A surface crowded with glutamates poses a chemical problem: each carboxylate that a binder covers loses some of its water and needs a partner in return, while the nonpolar side chains between them call for close packing. The target here, an acyl carrier protein from Bacillaceae, presented such a surface across its helices and an acidic loop, and a series of antibody Fv variants was ranked against it. All structures and outcomes were computational predictions, and none was tested by experiment.

The target sequence was: MITSVQQSIIEVVAEILECEEQELSMGYRKEENDEWDSVNTLRMFTSIEAEFNVRLSMEQFLNVETIQDIVSLIEAEKHDH

The starting Fv was: VH: QVQLQESGPGLVKPSETLSLTCTVSGFPIEFFAMHWVRQAPGKGLEWLGVIRFAGKTLYNTPFTSRLTISVDTSKNQFSLKLSSVTAADTAVYYCARLRFGNSHHWGQGTLVTVSS VL: EIVLTQSPDFQSVTPKEKVTITCRASQSISNFLHWYQQKPDQSPKLLIKHASILVSGIPSRFSGSGSGTDFTLTINSLEAEDAATYYCQQHSRRRLTFGQGTKLEIK

Predicted complex (target, then binder):
């Protein structure tokens, strides 16, 4: 089962990588797509900060390797419930 | 506050080029996908195309020979040109950012009539 | 191209009724389907994302369900302000498509 956060991240990544959402999963790796480069990582960062109204570390974001890693960064910033 | 506003001539002659501009405030368009959608009077919504990241475009298949979407990032604007128009191109034209939740926004639409 | 076919095209409804609108996709689109509401002379408004997720600010009487090819929008106790045209839209493919629309009018 996929959460609203996970789904929103899949949409952002698919849009930026110009691929279909059904091609993506939490385990999808940066190395699986040559288009997932530093420029597109910055685009993801900007879109995600706007989507979730959060402030993320650029350094941590540049080091993600999977979609799950991105989700984890967002959930850590939304912590404390 | 996010706003999208369509502008351009409301009347276009057959065989000429329909040209519209969407002016965007509240976010920098070069980081997002920006869409054009139209709706003929009394009809449904028809997706025309998208421009991503200040240059990458994808058009709905019937429009690939007539449609150009372009962007001016310095003005935070993107534009539609549809060539060789006929009466079938009469519609309300919307610009939109079609991502979800807080990121989903439509312009108010502008009617373009194709008539001699 | 993914064709979305809505049913019904038009429905005259009574306030407080439960209303169901369907959308059928020509190929599986998993849950990559949105529902929009459009009132006369207004822009479309997103109601439901990813087939079943209610958008923030949308009344809880709206709900969505389905996956694959068959999708349903439900209004559970219709209000007069819900008279509008409703569209499904798929985002499973890079080229987007909309259903033909379902118009709801108050009896």
């Amino acid at each position: 089962m996929i959460t609203s956060v996970q789904q929103s991240i899949i949409e952002v990544v698919a849009e930026i990588l110009e691929c279909e959402e059904q091609e993506l999963s939490m385990g999808y790796r940066k190395e699986e797509n040559d288009e997932w480069d530093s420029v597109n990582t910055l685009r993801m960062f900007t879109s995600i900060e706007a989507e979730f109204n959060v402030r993320l570390s650029m350094e941590q974001f540049l080091n993600v390797e999977t979609i799950q890693d991105i989700v984890s960064l967002i959930e850590a910033e939304k912590h404390d419930h | 506050q996010v706003q999208l506003q369509e502008s351009g001539p409301g009347l276009v002659k057959p065989s000429e080029t329909l040209s519209l501009t969407c002016t965007v405030s509240g976010f920098p368009i070069e980081f997002f996908a920006m869409h054009w959608v139209r709706q003929a009077p009394g009809k449904g919504l028809e997706w025309l195309g998208v421009i991503r990241f200040a240059g990458k475009t994808l058009y709905n298949t019937p429009f690939t020979s007539r449609l150009t979407i372009s962007v001016d990032t310095s003005k935070n604007q993107f534009s539609l040109k549809l060539s060789s128009v006929t009466a079938a191109d009469t519609a309300v034209y919307y610009c939109a950012r079609l991502r979800f939740g807080n990121s989903h926004h439509w312009g108010q639409g502008t009617l373009v009539t194709v008539s001699s | 191209e993914i064709v979305l076919t809505q049913s019904p095209d038009f429905q005259s409804v009574t306030p407080k009724e439960k209303v169901t609108i369907t959308c059928r996709a020509s190929q599986s689109i998993s849950n990559f389907l949105h529902w929009y509401q459009q009132k006369p002379d207004q822009s479309p408004k997103l109601l439901i994302k990813h087939a079943s997720i209610l958008v923030s600010g949308i009344p809880s009487r709206f709900s969505g369900s389905g996956s694959g090819t068959d999708f349903t929008l439900t209004i559970n106790s219709l209000e007069a302000e819900d008279a509008a045209t409703y569209y499904c839209q798929q985002h499973s493919r890079r080229r987007l498509t909309f259903g033909q629309g379902t118009k709801l009018e108050i009896k």

Binder residues are marked HC or LC for the heavy or light chain, and unmarked residues belong to the target. Numbering is sequential along each chain and follows no antibody convention.

The first mutant changed HC phenylalanine 53 to histidine, in CDR-H2, and was predicted to be neutral. The phenyl ring had rested on Ile16 and Arg43. The imidazole stayed against Arg43 and hydrogen-bonded to both that residue and the Ile16 backbone, but LC Arg94 lost its salt bridge to Glu18. Gains and losses may have cancelled, and the starting design remained the running best.

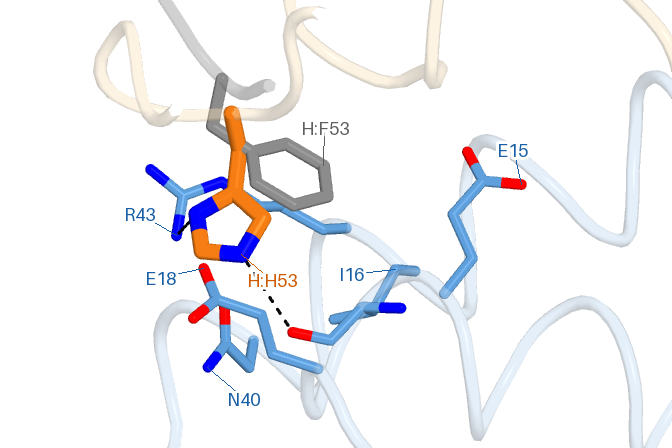
HC phenylalanine 53 to histidine beside Ile16 and Arg43, with the old side chain in gray, the new one in orange and target residues in blue. Here and below, any dashes link polar atoms that lie close in one sampled model; the text goes by what most predictions agree on, which may be fewer bonds.

Combining LC isoleucine 53 to threonine, in CDR-L2, with LC arginine 93 to serine, in CDR-L3, left the ranking essentially unchanged. The isoleucine had lain against Ser4 and the arginine had formed a salt bridge with Glu20, whereas their replacements only grazed these partners. Neither contact therefore seemed essential. The pair was not carried forward.

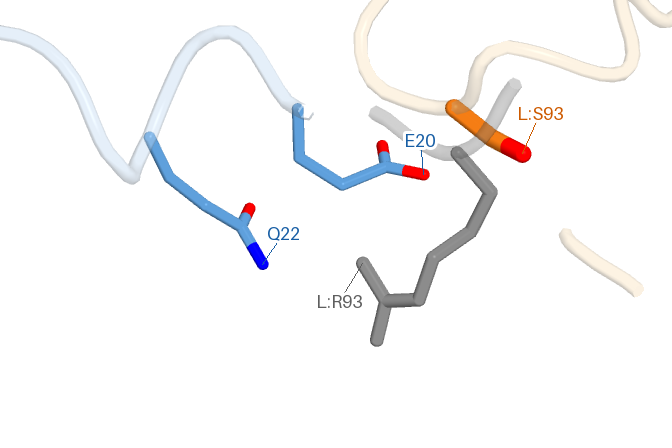
LC arginine 93 to serine, near Glu20 and Gln22.

Mutation of HC arginine 52 to tyrosine, in CDR-H2, was predicted to be beneficial. A hydrogen bond to the Glu15 backbone gave way to packing against Glu18, and the salt bridge between LC Arg94 and Glu18 disappeared. Despite the acidity of the loop, a ring lying against the glutamate apparently suited this position better than a flexible cation. This mutant became the running best.

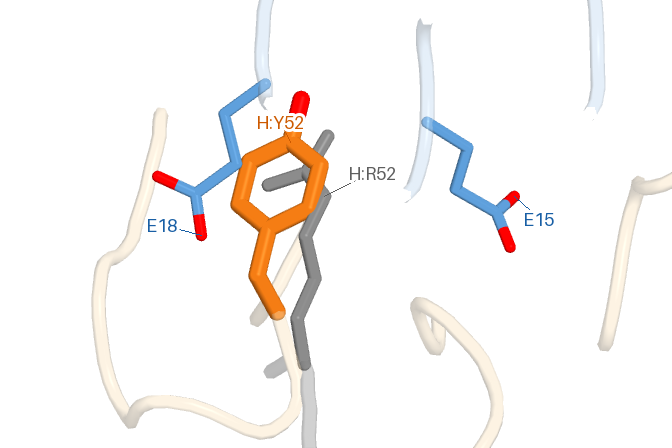
HC arginine 52 to tyrosine, with Glu15 and Glu18.

On that background, HC phenylalanine 31 to aspartate, in CDR-H1, together with HC phenylalanine 53 to histidine ranked higher. HC residue 31 exchanged packing on Thr46 for a salt bridge with Arg43, a basic residue in this largely acidic site, while HC His53 again reached the Ile16 backbone. HC Glu30 gained a backbone hydrogen bond to Arg43, and HC Lys56 lost its salt bridge to Glu18. Better polar pairing around Arg43 was a plausible cause, although the credit could not be divided between the mutations. Both entered the running best.

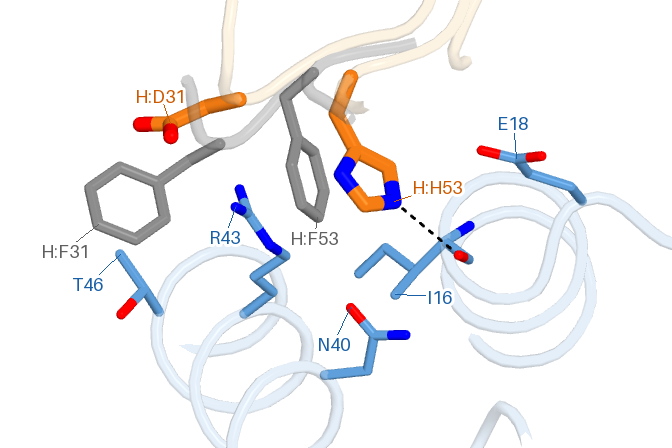
HC phenylalanine 31 to aspartate and HC phenylalanine 53 to histidine, near Ile16, Arg43 and Thr46.

Changing HC phenylalanine 32 to leucine, also in CDR-H1, made the Fv much less likely to bind, by the model. Both side chains had only marginal contact with Glu15, so direct interactions did not explain the drop. The loss of the HC Glu30 bond to Arg43 suggested that the aromatic ring helped to shape the binder's own loop.

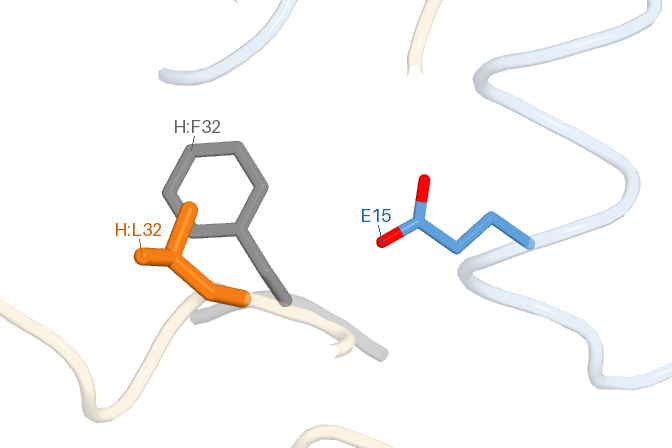
HC phenylalanine 32 to leucine, beside Glu15.

A double mutant, HC tyrosine 52 to phenylalanine with HC glycine 101 to serine in CDR-H3, ranked far lower than the running best. Locally little changed: the ring still lay on Glu18, and HC residue 101 still only brushed Glu51. Elsewhere, HC Glu30 and HC Asp31 lost their bonds to Arg43, and LC Phe32 left Gln22. Either removal of the tyrosine hydroxyl or loss of glycine's backbone freedom could have been responsible.

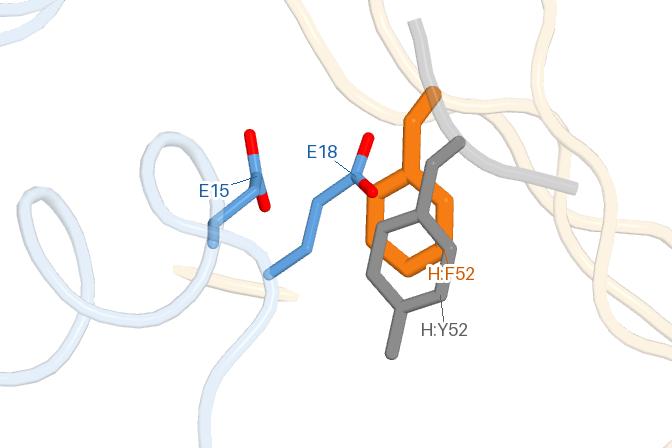
HC tyrosine 52 to phenylalanine, with Glu15 and Glu18.

In CDR-L3, LC arginine 94 to phenylalanine was predicted to be strongly deleterious. In the running best, the arginine formed a salt bridge with Glu20 and a hydrogen bond to the Glu18 backbone. Phenylalanine could supply neither, although it packed along Glu18, Cys19 and Glu20 and retained the backbone hydrogen bond to Glu20. Covering this part of the acidic loop was apparently no substitute for pairing with its polar groups.

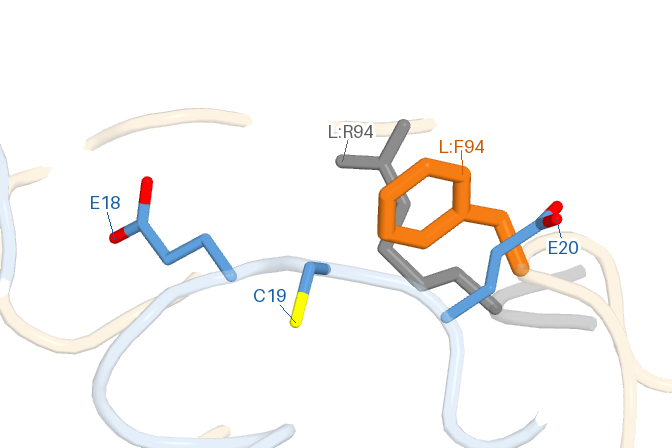
LC arginine 94 to phenylalanine, alongside Glu18, Cys19 and Glu20.

The mutation HC histidine 53 to aspartate ranked far below the running best. Aspartate formed a salt bridge with Arg43, but it gave up the hydrogen bond to the Ile16 backbone and brought a negative charge close to Glu18. HC Glu30 and HC Asp31 also lost their bonds to Arg43, so the new carboxylate may have competed for an arginine that already had partners.

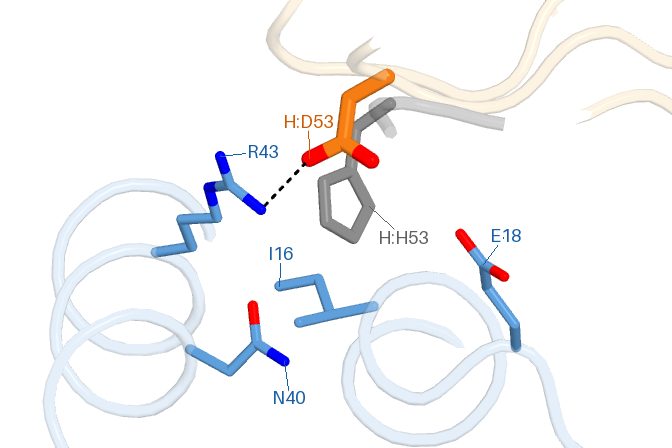
HC histidine 53 to aspartate, among Ile16, Glu18 and Arg43.

With HC serine 103 mutated to valine in CDR-H3, the model rated binding as much less likely. The serine had hydrogen-bonded to Glu51, which valine scarcely reached, and the HC Glu30 bond to Arg43 was lost as well. A small hydroxyl donor probably suited this carboxylate in a way that a branched hydrocarbon could not.

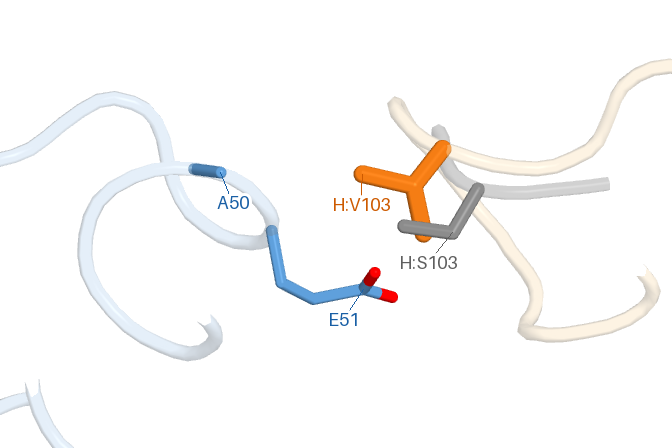
HC serine 103 to valine, near Ala50 and Glu51.

The next mutant, HC alanine 54 to aspartate in CDR-H2, ranked higher. Its local contacts did not explain why: alanine had hardly met Glu18, and aspartate placed a like charge beside it. Farther away, HC Arg99 gained packing on Glu51 and HC Phe100 on Ser8 and Val12, while the HC Asp31 salt bridge and some light-chain packing on Glu11 and Gln22 were lost. A shift that seated CDR-H3 more closely may have outweighed these costs. HC Asp54 was kept in the running best.

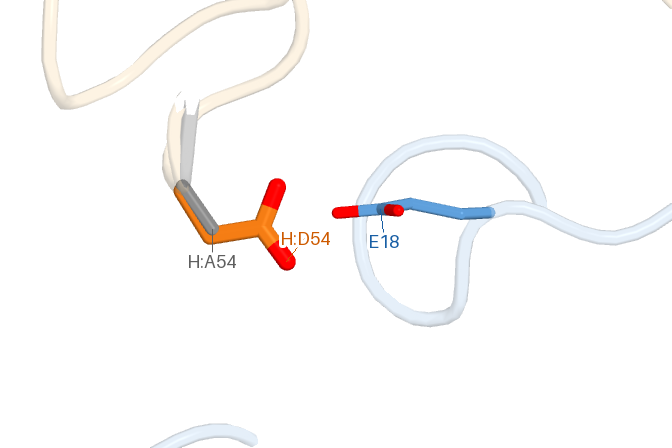
HC alanine 54 to aspartate, beside Glu18.

For HC alanine 33 to leucine, in CDR-H1, the prediction was strongly deleterious. Both residues packed against Glu15 and made a backbone hydrogen bond to it. However, HC Glu30 lost its bond to Arg43, HC Arg99 came away from Glu51, and HC Lys56 traded packing on Glu18 for a salt bridge. These scattered changes suggested that the larger side chain fitted only by displacing its surroundings.

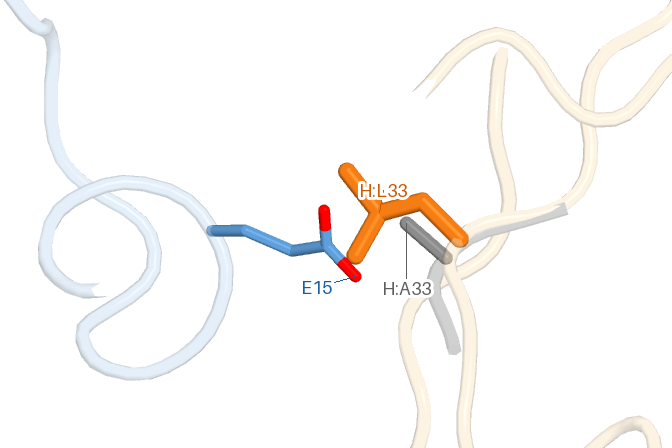
HC alanine 33 to leucine, beside Glu15.

Pairing HC tyrosine 52 to lysine with HC phenylalanine 100 to tyrosine, in CDR-H3, gave a mutant that ranked far lower. HC Tyr52 had covered Glu18, and HC Phe100 had nestled among Ser8, Glu11, Val12 and Glu51. The mutant could not be placed reliably on the target, so its contacts were unknown and neither mutation could be blamed individually.

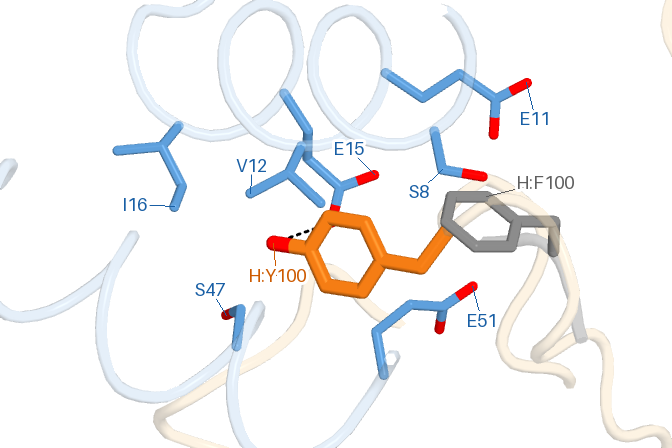
HC phenylalanine 100 to tyrosine, with Ser8, Glu11, Val12 and Glu51.

In CDR-L1, LC phenylalanine 32 to tyrosine was predicted to be deleterious. The ring kept its packing on Gln7 and Glu21 but lost Ile2. New hydrogen bonds appeared elsewhere, to Gln7 and Glu11, yet CDR-H3 lost packing on Val12 and Glu51, and HC Glu30 released Arg43. The added hydroxyl may have been poorly suited to the nonpolar neighbourhood of Ile2.

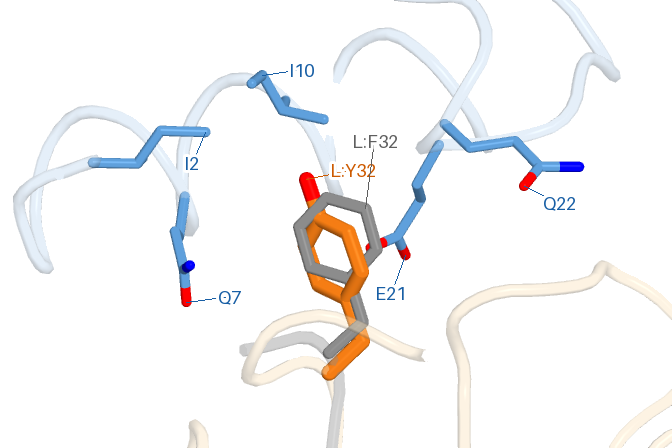
LC phenylalanine 32 to tyrosine, near Ile2, Gln7 and Glu21.

Returning HC histidine 53 to phenylalanine lowered the ranking. Packing on Ile16 and Arg43 survived, but the hydrogen bond to the Ile16 backbone did not, and LC His50 lost contact with Ser8. Because the two residues had ranked alike in the starting design, the advantage of a ring that could also hydrogen-bond seemed to depend on the surrounding mutations.

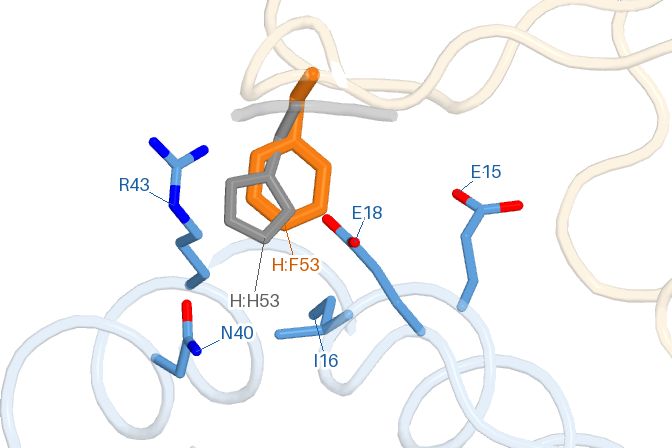
HC histidine 53 to phenylalanine, beside Ile16 and Arg43.

Together, HC tyrosine 52 to tryptophan and HC aspartate 54 to glutamine made binding far less likely in the model. Tryptophan retained Glu18, packed against Glu15 and hydrogen-bonded to the Glu15 backbone. Glutamine removed the like charge near Glu18, which gained a salt bridge with HC Lys56. Between the mutated residues, however, HC His53 lost both its hydrogen bond and its packing with Ile16. That loss may have outweighed the gains, and either mutation could have caused it.

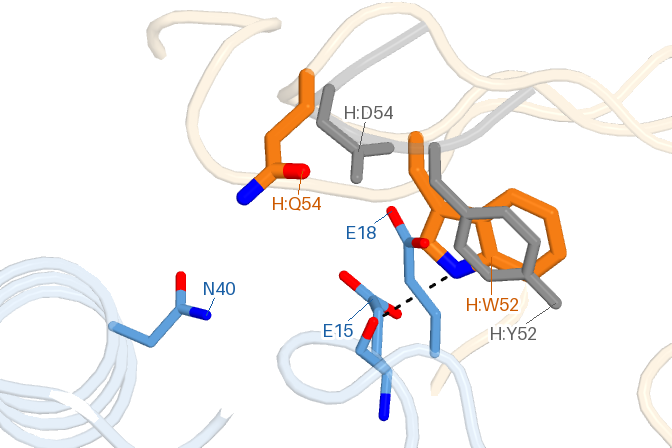
HC tyrosine 52 to tryptophan and HC aspartate 54 to glutamine, with Glu15, Glu18 and Asn40.

The combination of HC histidine 53 to phenylalanine and LC phenylalanine 32 to tyrosine was predicted to be strongly deleterious, more so than either alone. The bond to the Ile16 backbone was again absent, and LC Tyr32 kept Glu21 but neither Ile2 nor Gln7. The backbone hydrogen bonds from HC Glu30 to Arg43 and from HC Ala33 to Glu15 also disappeared, suggesting that disturbances in the two chains compounded each other.

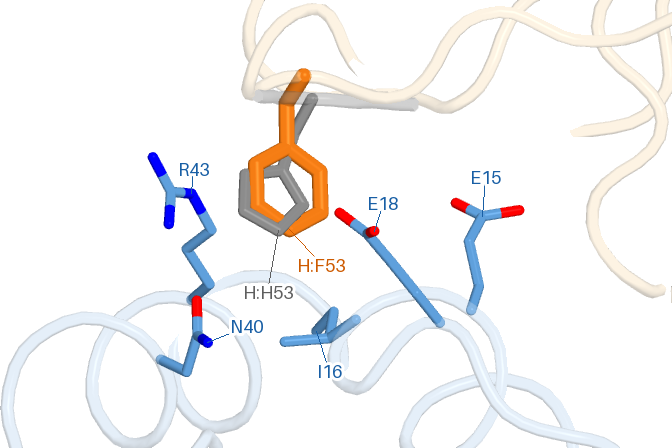
HC histidine 53 to phenylalanine in the double mutant, with Glu15, Ile16 and Arg43.

The best design overall thus carried HC Asp31, HC Tyr52, HC His53 and HC Asp54 with an unchanged light chain. It ranked far higher than the starting Fv, and its interface was predicted with confidence.

Its sequence was: VH: QVQLQESGPGLVKPSETLSLTCTVSGFPIEDFAMHWVRQAPGKGLEWLGVIYHDGKTLYNTPFTSRLTISVDTSKNQFSLKLSSVTAADTAVYYCARLRFGNSHHWGQGTLVTVSS VL: EIVLTQSPDFQSVTPKEKVTITCRASQSISNFLHWYQQKPDQSPKLLIKHASILVSGIPSRFSGSGSGTDFTLTINSLEAEDAATYYCQQHSRRRLTFGQGTKLEIK

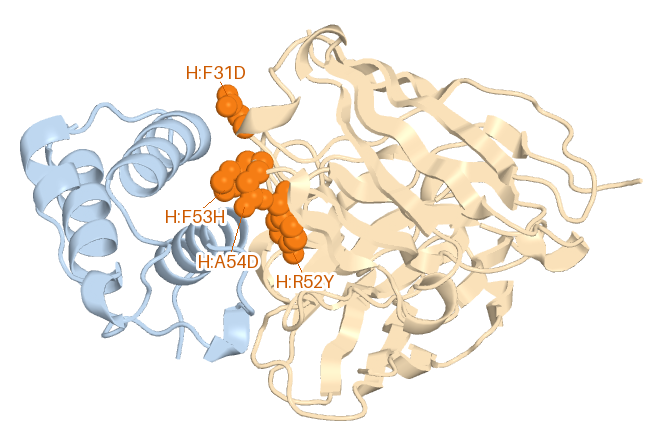
The whole final complex, with the target in pale blue, the binder in pale orange and side chains that differ from the start as orange spheres.

Taken together, the predictions favored well-placed polar partners interspersed with aromatic packing. At the acidic loop, they preferred a cationic donor, LC Arg94, for Glu20 and the Glu18 backbone, and a ring, HC Tyr52, against Glu18. On the helices, they favored HC His53 at Ile16 and Arg43, the small HC Ala33 at Glu15, and the hydroxyl of HC Ser103 at Glu51. Phenylalanine was preferred at LC position 32, near Ile2, and at HC position 32, possibly for loop support. HC Arg99, HC Phe100, LC His50 and LC His91 also carried the modelled interface, although none was varied alone.

Net charge was a poor guide, since the best design had shed an arginine and gained aspartates at HC positions 31 and 54 against an acidic target. The predictions instead argued against extra bulk at HC position 33, a carboxylate at HC position 53, a ring hydroxyl at LC position 32, and nonpolar replacements for the hydrogen-bonding side chains of HC His53, HC Ser103 and LC Arg94.